Interviewer: The target is a proteinase inhibitor I42 chagasin domain-containing protein from Methylobacteriaceae: MPRQPPFEALAETTGHVGEPLTVELKGGGGTGFVWQPQTPLPETVKLDKEYVVPDPEHGMGGAGKEKLTFSFAQPGHYELAFGFVSPSGDRIVENAILRFEIE

The starting nanobody, numbered sequentially along its chain, is: EVQLVESGGGLVQTGGSLRLSCTASGSLSSIKHMGWYRQVPGTQYELVAGIFSGGTITYEDSVKGRFTISRDNAKNTLYLQMNSLKPEDTGMYYCAGYQSATRENSWGQGTQVTVSS

Here is the predicted structure of the unmutated complex.
């Protein structure tokens, strides 16, 4: 039986319609793995992704972060599934559940 | 807390088929995200197939066209139909679910799939 959870569930992010909201996830660190939505995002949800290189002072071992910035055109509760996907798309090695409460 | 129990694994030859089942002890309808993971011991888990909120289905590219995930809410069961099996499909297959109301994960105990050449 696996010792880690099958879905990484991050803390809920709260915000407002039109407010850019950022979530940081682990980066691929040269492997080319990237976070991709596992379901199509609603048209009312915008996503911008950025790879952030590791801070040399904190010794991140060459691994950076993937910074996902969301904005929502409608209020509500959102629960979005993402996968950590190989460059070819043939492997999905992690899943994350990103939750938002938008006022 | 919902318990998940897998069945249907076994030994098959290359080109064969198996159907995996995952039965929930509670209501499967309370689980928005679920799927089948597989692992060869000593390797990283990978999602083989998932059903996500809204009924969206995702497959790993390596199984597309060969595997079909489905859900029967009346029977409280998640299925994985595996056709055209290859030796690289060998591994322990786990049913998994995320329960949005409790924000908790559940694993099944796993079922072994072995594909011989």
């Amino acid at each position: 039986m696996p010792r880690q959870p099958p879905f990484e569930a991050l803390a809920e992010t709260t915000g407002h319609v039109g407010e850019p909201l950022t979530v940081e996830l682990k980066g691929g660190g040269g492997t080319g793995f990237v976070w991709q939505p596992q379901t199509p995002l609603p048209e009312t949800v915008k996503l911008d992704k950025e790879y952030v290189v590791p801070d040399p002072e904190h010794g991140m071992g060459g691994a950076g972060k993937e910074k996902l910035t969301f904005s929502f055109a409608q209020p509500g509760h959102y629960e979005l599934a993402f996968g950590f996907v190989s460059p070819s798309g043939d492997r999905i090695v992690e899943n994350a559940i990103l939750r938002f409460e938008i006022e | 807390e919902v318990q998940l129990v897998e069945s249907g694994g076994g030994l098959v030859q290359t080109g064969g088929s198996l159907r995996l089942s995952c039965t929930a002890s509670g209501s499967l309808s309370s689980i928005k995200h679920m799927g089948w993971y597989r692992q060869v011991p000593g390797t990283q888990y990978e999602l083989v197939a998932g059903i996500f909120s809204g009924g969206t289905i995702t497959y790993e590219d390596s199984v597309k066209g060969r595997f079909t995930i489905s859900r029967d809410n009346a029977k409280n069961t998640l299925y994985l139909q595996m056709n055209s099996l290859k030796p690289e499909d060998t591994g322990m297959y786990y049913c998994a679910g995320y329960q949005s109301a409790t924000r908790e994960n559940s694993w099944g105990q796993g079922t072994q799939v072995t594909v011989s050449s």

Designer: All structures here are modeled, and every effect on binding is a prediction rather than a measurement.

Interviewer: What happens with Asn105 to Phe, in the binder's CDR3?

Designer: Predicted binding is much weaker. Asn105 lies against the target's Pro5, Pro6 and Phe7 and hydrogen-bonds to the Phe7 backbone. Phenylalanine cannot make that bond, which may matter, but the variant has no reliable docked structure to inspect.

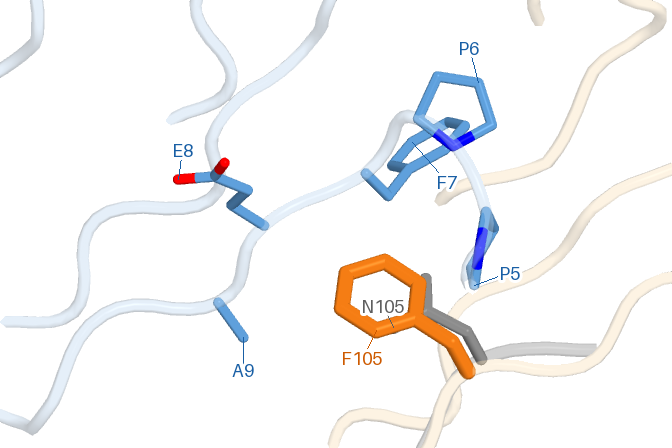
Asn105 to Phe near target residues Pro5 to Ala9, with the old side chain gray, the new one orange and the target blue. In every panel, a dashed line is a polar contact in that particular model; the discussion ignores those that don't recur across predictions.

Interviewer: And Ala96 to Met, at the base of CDR3?

Designer: Computed binding goes down sharply, and no convincing complex emerges. Alanine's methyl group rests on the target's Pro6, so I suspect there is too little room for a long side chain.

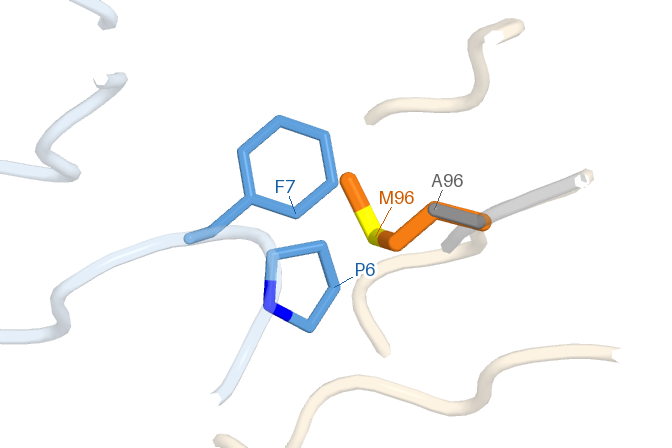
Ala96 to Met, overlaid on the earlier pose, beside target Pro6 and Phe7.

Interviewer: What about Phe52 to Met and Thr58 to Val in CDR2, together with Gly97 to Asn in CDR3?

Designer: That design has far weaker predicted binding and an uncertain placement. In the reference, still the starting nanobody, Phe52 sits against the target's Gln38, Thr39 and Ala81, Thr58 hydrogen-bonds to the Gln38 backbone, and Gly97 grazes Phe7. The substitutions remove a ring, remove a hydroxyl and add bulk, and any could be responsible.

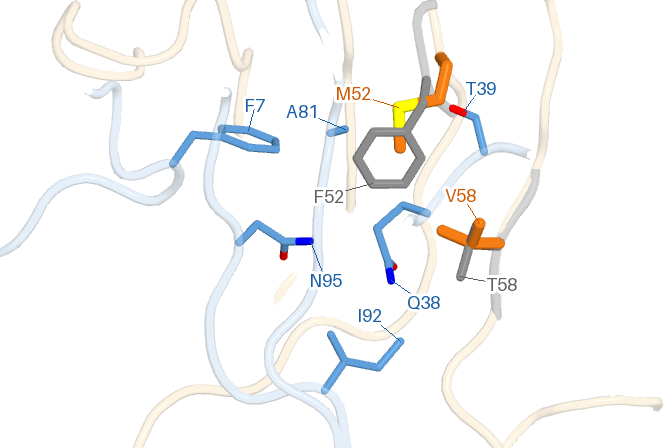
Phe52 to Met and Thr58 to Val, overlaid on the earlier pose, near target Gln38, Thr39, Ala81 and Ile92.

Interviewer: How does Gly55 to Lys, in CDR2, fare?

Designer: Computed binding goes up, making this the reference. Neither residue consistently touches the target. Elsewhere, the binder's Tyr37 and Phe52 gain contact with target Phe7, and Phe52 trades Thr39 for Asn95, while Tyr37 and Thr58 lose hydrogen bonds to the target's backbone. Those mixed shifts don't clearly explain the gain.

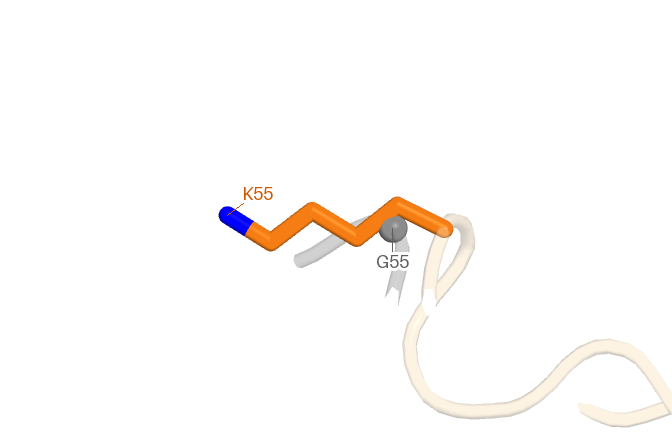
Gly55 to Lys, with no target residue close enough to draw.

Interviewer: What comes of combining Ser53 to Asn and Thr58 to Asn in CDR2 with Glu104 to Lys in CDR3?

Designer: Predicted binding is stronger, and all three carry forward with Lys55. Ser53 only brushes the target's Thr39, and Thr58 its Gln38 and Ile92. Now Asn53 hydrogen-bonds to Thr39 and Asn58 to Gln38, plausibly because the amides reach further than the hydroxyls. Position 104 has no lasting contact either way. This design alone cannot apportion the credit.

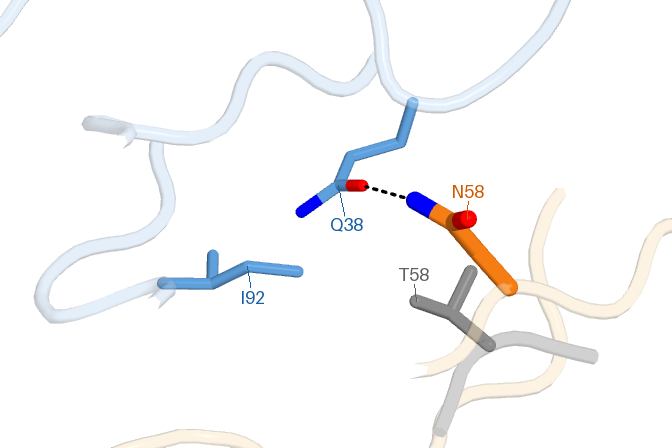
Thr58 to Asn beside target Gln38 and Ile92.

Interviewer: And Phe52 to Leu, Ser100 to Arg and Asn105 to Val together?

Designer: Computed binding drops steeply, with no trustworthy pose. This design alters the ring resting on the target's Phe7, Gln38, Thr39 and Ala81, the CDR3 serine bonded to its Glu79, and the amide bonded to its Phe7 backbone. Arginine could in principle pair with Glu79, but its effect is inseparable from the others.

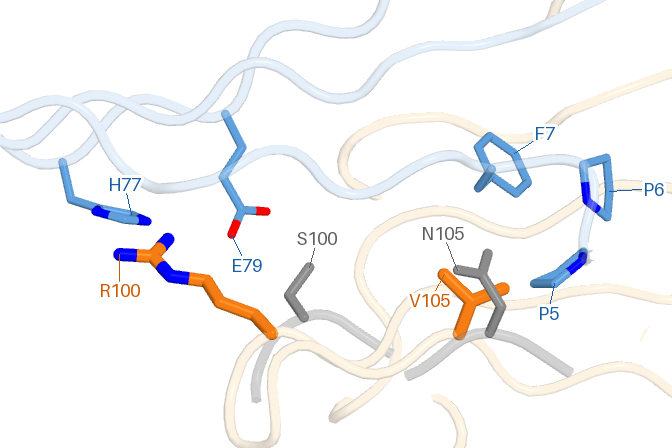
Asn105 to Val and Ser100 to Arg near target Pro5, Pro6, Phe7 and Glu79.

Interviewer: What does Ile57 to Lys do in CDR2?

Designer: It weakens predicted binding. Neither side chain has a steady partner on the target, but neighboring Asn58 loses its hydrogen bond to target Gln38, while the binder's Tyr37 picks up Phe7. Isoleucine favors extended backbone, so it may help position Asn58.

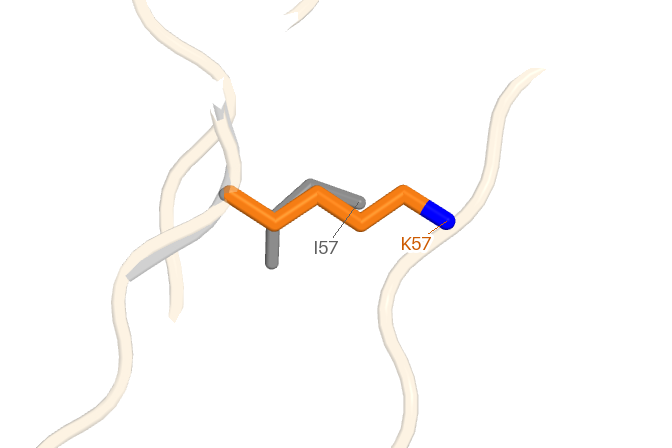
Ile57 to Lys, with no target residue within drawing range.

Interviewer: How about Ser100 to Leu by itself?

Designer: Predicted binding is far weaker, and the complex cannot be modeled with confidence. Serine's hydroxyl hydrogen-bonds to Glu79, on a target strand. Leucine offers that carboxylate only hydrocarbon and needs more room, either of which could be costly.

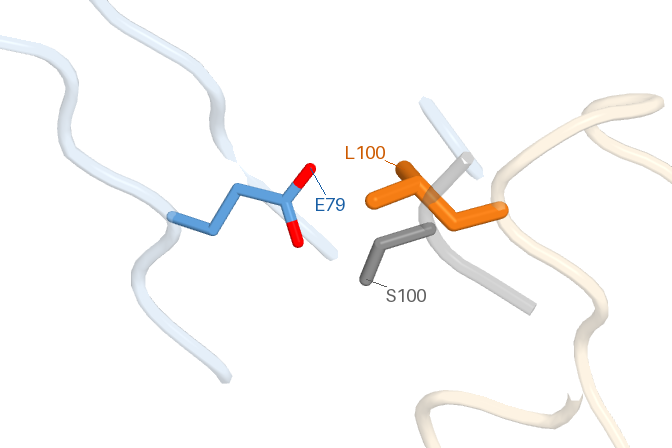
Ser100 to Leu beside target Glu79.

Interviewer: And Tyr98 to Asn, also in CDR3?

Designer: Computed binding goes down a long way. Tyrosine spans the target's Phe7, Ala9 and Ile97. Asparagine keeps Phe7 and Ile97 and adds a hydrogen bond to target Arg99, but gives up Ala9. The binder's Glu60 also lets go of the target's Asp90, Arg91 and Ile92. A new polar bond seems a poor exchange for a broad ring on this hydrophobic patch.

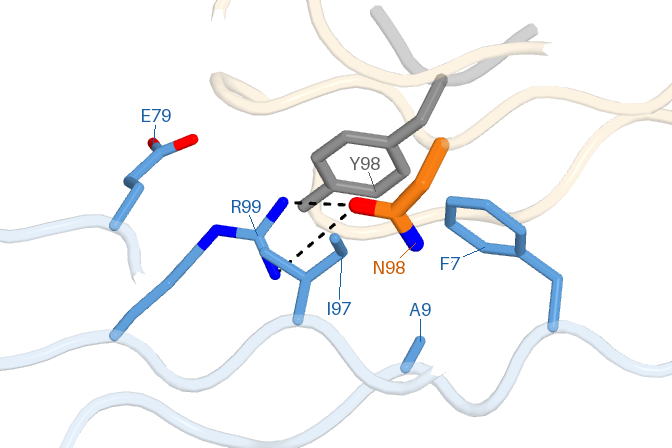
Tyr98 to Asn among target Phe7, Ala9, Ile97 and Arg99.

Interviewer: What if position 53 reverts, Asn53 to Ser?

Designer: Much weaker predicted binding follows. The hydrogen bond to target Thr39 disappears, and serine only skims Thr39 and Glu79. The binder's Phe52 also leaves Thr39, and its Glu60 leaves Ile92. This isolates Asn53 as valuable in the reference, perhaps for how it seats CDR2 as much as for its own bond.

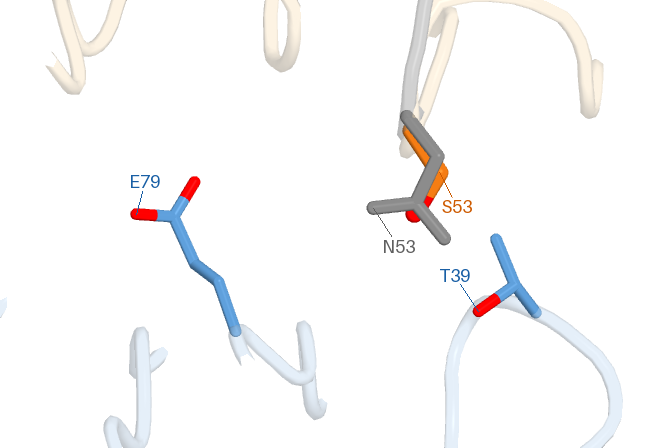
Asn53 to Ser near target Thr39 and Glu79.

Interviewer: What is the effect of Asn105 to Leu?

Designer: Computed binding goes down. Leucine touches the target's Phe7 and Glu8, but loses Pro5, Pro6 and the hydrogen bond to the Phe7 backbone. The binder's Tyr37 loses its bond to the Pro6 backbone too. Leucine is close to asparagine in size, so together with the phenylalanine result this suggests that the amide matters.

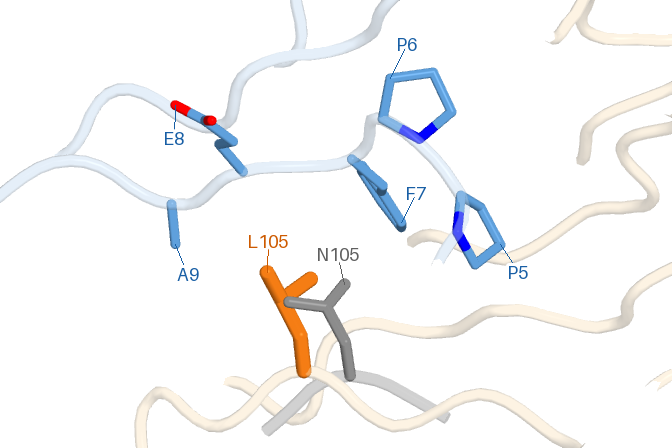
Asn105 to Leu alongside target residues Pro5 to Ala9.

Interviewer: And Phe52 to Tyr, which adds just a hydroxyl?

Designer: Predicted binding is weaker. The ring stays on the target's Gln38, Thr39 and Ala81 and gains a hydrogen bond to Asn95, but no longer meets Phe7. The binder's Asn53 also loses its bond to Thr39. Accommodating the hydroxyl may pull the ring from a better position.

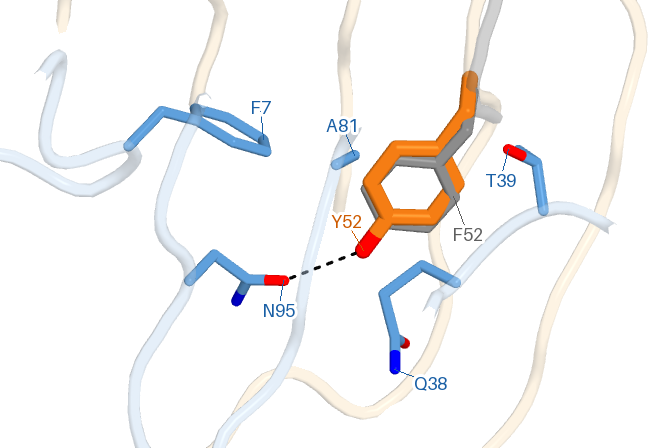
Phe52 to Tyr among target Phe7, Gln38, Thr39, Ala81 and Asn95.

Interviewer: How does Asn53 to Thr compare?

Designer: Here computed binding falls heavily. Threonine leans on target Thr39 without hydrogen-bonding to it, and the binder's Phe52 again loses Thr39. With both serine and threonine, a short hydroxyl side chain appears unable to support the arrangement that asparagine does.

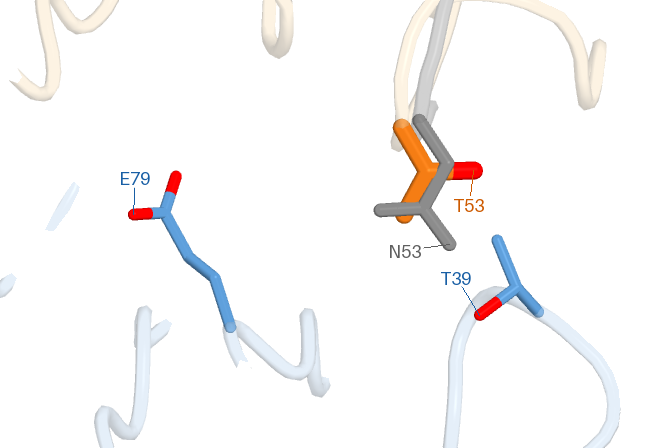
Asn53 to Thr near target Thr39 and Glu79.

Interviewer: What happens with Lys32 to Ser, in CDR1?

Designer: Computed binding goes up, and this design becomes the reference. Lysine has no regular target contact, and serine only just reaches target Glu79. The binder's Ser62 gains contact with Asp90, while its Asn53 loses the bond to Thr39. The contacts leave the gain largely unexplained, and they suggest that this bond is not Asn53's whole value.

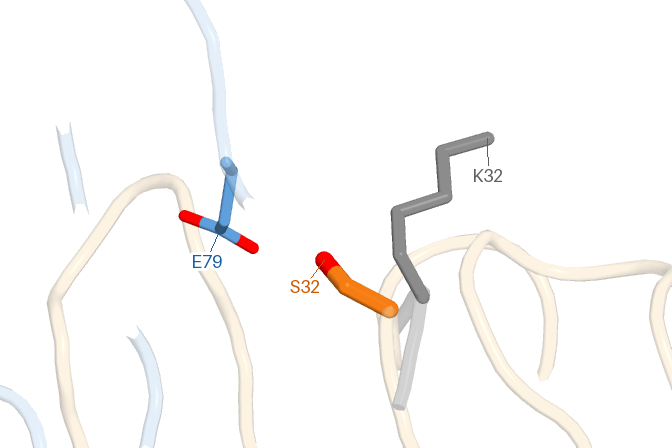
Lys32 to Ser near target Glu79.

Interviewer: And Arg103 to His, in CDR3?

Designer: Predicted binding is much weaker. Arg103 lies against the target's Arg99, putting positive charges close together. Histidine keeps the contact, should ease the repulsion and adds a hydrogen bond, so the contacts don't account for the loss. An apparent charge clash is not necessarily worth removing.

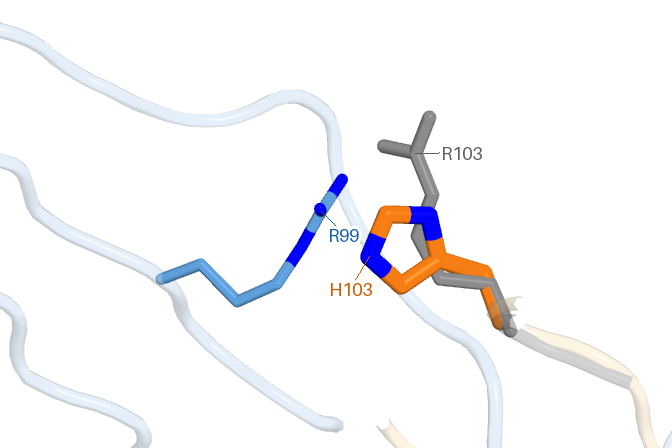
Arg103 to His beside target Arg99.

Interviewer: What about Asn58 to Phe?

Designer: It sends computed binding far down. The hydrogen bond to target Gln38 gives way to a ring against Ile92, while the binder's Glu60 loses its contacts with Asp90 and Ile92, including a hydrogen bond to the Ile92 backbone. The bulky ring may displace Glu60 from that target loop.

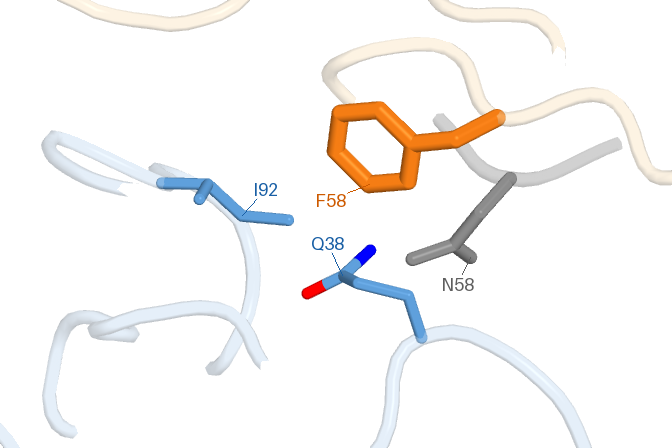
Asn58 to Phe near target Gln38 and Ile92.

Interviewer: And Gly97 to Arg, in CDR3?

Designer: Predicted binding is substantially weaker. Like glycine, arginine only grazes the target's Pro6 and Phe7. Meanwhile the binder's Tyr37 loses its bond to the Pro6 backbone, Asn105 leaves Pro5, and Ser62 leaves Asp90. Adding a side chain here may disturb how CDR3 holds the target's N-terminal stretch.

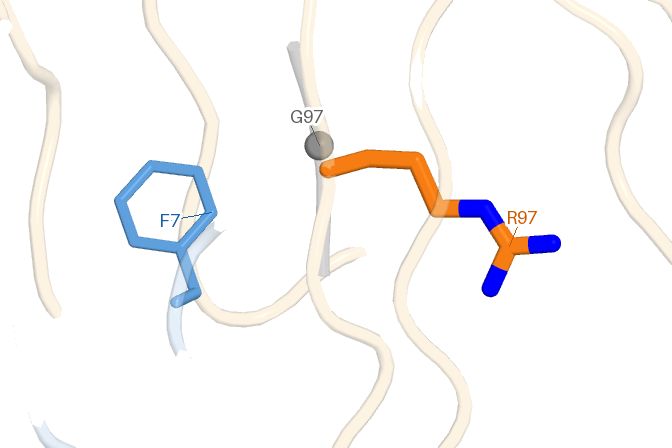
Gly97 to Arg beside target Phe7.

Interviewer: Which design comes out best overall?

Designer: The one carrying Lys32 to Ser, Ser53 to Asn, Gly55 to Lys, Thr58 to Asn and Glu104 to Lys. Its interface is confidently modeled, and its predicted binding is far stronger than the starting nanobody's.

Its sequence is: EVQLVESGGGLVQTGGSLRLSCTASGSLSSISHMGWYRQVPGTQYELVAGIFNGKTINYEDSVKGRFTISRDNAKNTLYLQMNSLKPEDTGMYYCAGYQSATRKNSWGQGTQVTVSS

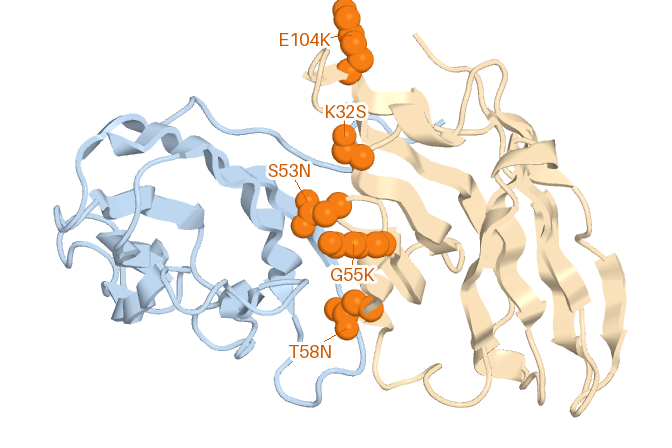
The final complex, with the target pale blue, the binder pale orange and the substituted side chains as orange spheres.

Interviewer: So what does this target want from a binder?

Designer: The predictions favor a close fit around its proline-rich N-terminal stretch. The binder's Tyr37, Asn105 and Trp107 rest on it and hydrogen-bond to its backbone, with Ala96 and Gly97 staying small. They favor aromatic rings around the target's Phe7: Tyr98 toward Ala9 and Ile97, and Phe52 toward Gln38, Thr39 and Ala81.

The target's polar groups suit polar partners, with His33 and Ser100 at Glu79, Asn58 at Gln38, and Asn53 near Thr39. The binder's framework also holds the target's Gly89 to Ile92 loop through Glu46, Leu47, Glu60, Asp61 and Ser62, including a salt bridge from Glu46 to Arg91, though no substitution probes those positions. At the margins, the predictions prefer Ser32, Lys55, Ile57 and Arg103, for less certain reasons.

They disfavor bulk at binder positions 96 and 97, hydrophobic replacements for Asn58, Ser100 or Asn105, and short hydroxyl side chains at 53. Nor is an extra hydrogen bond enough: at 52, 98 and 103, it comes with weaker predicted binding.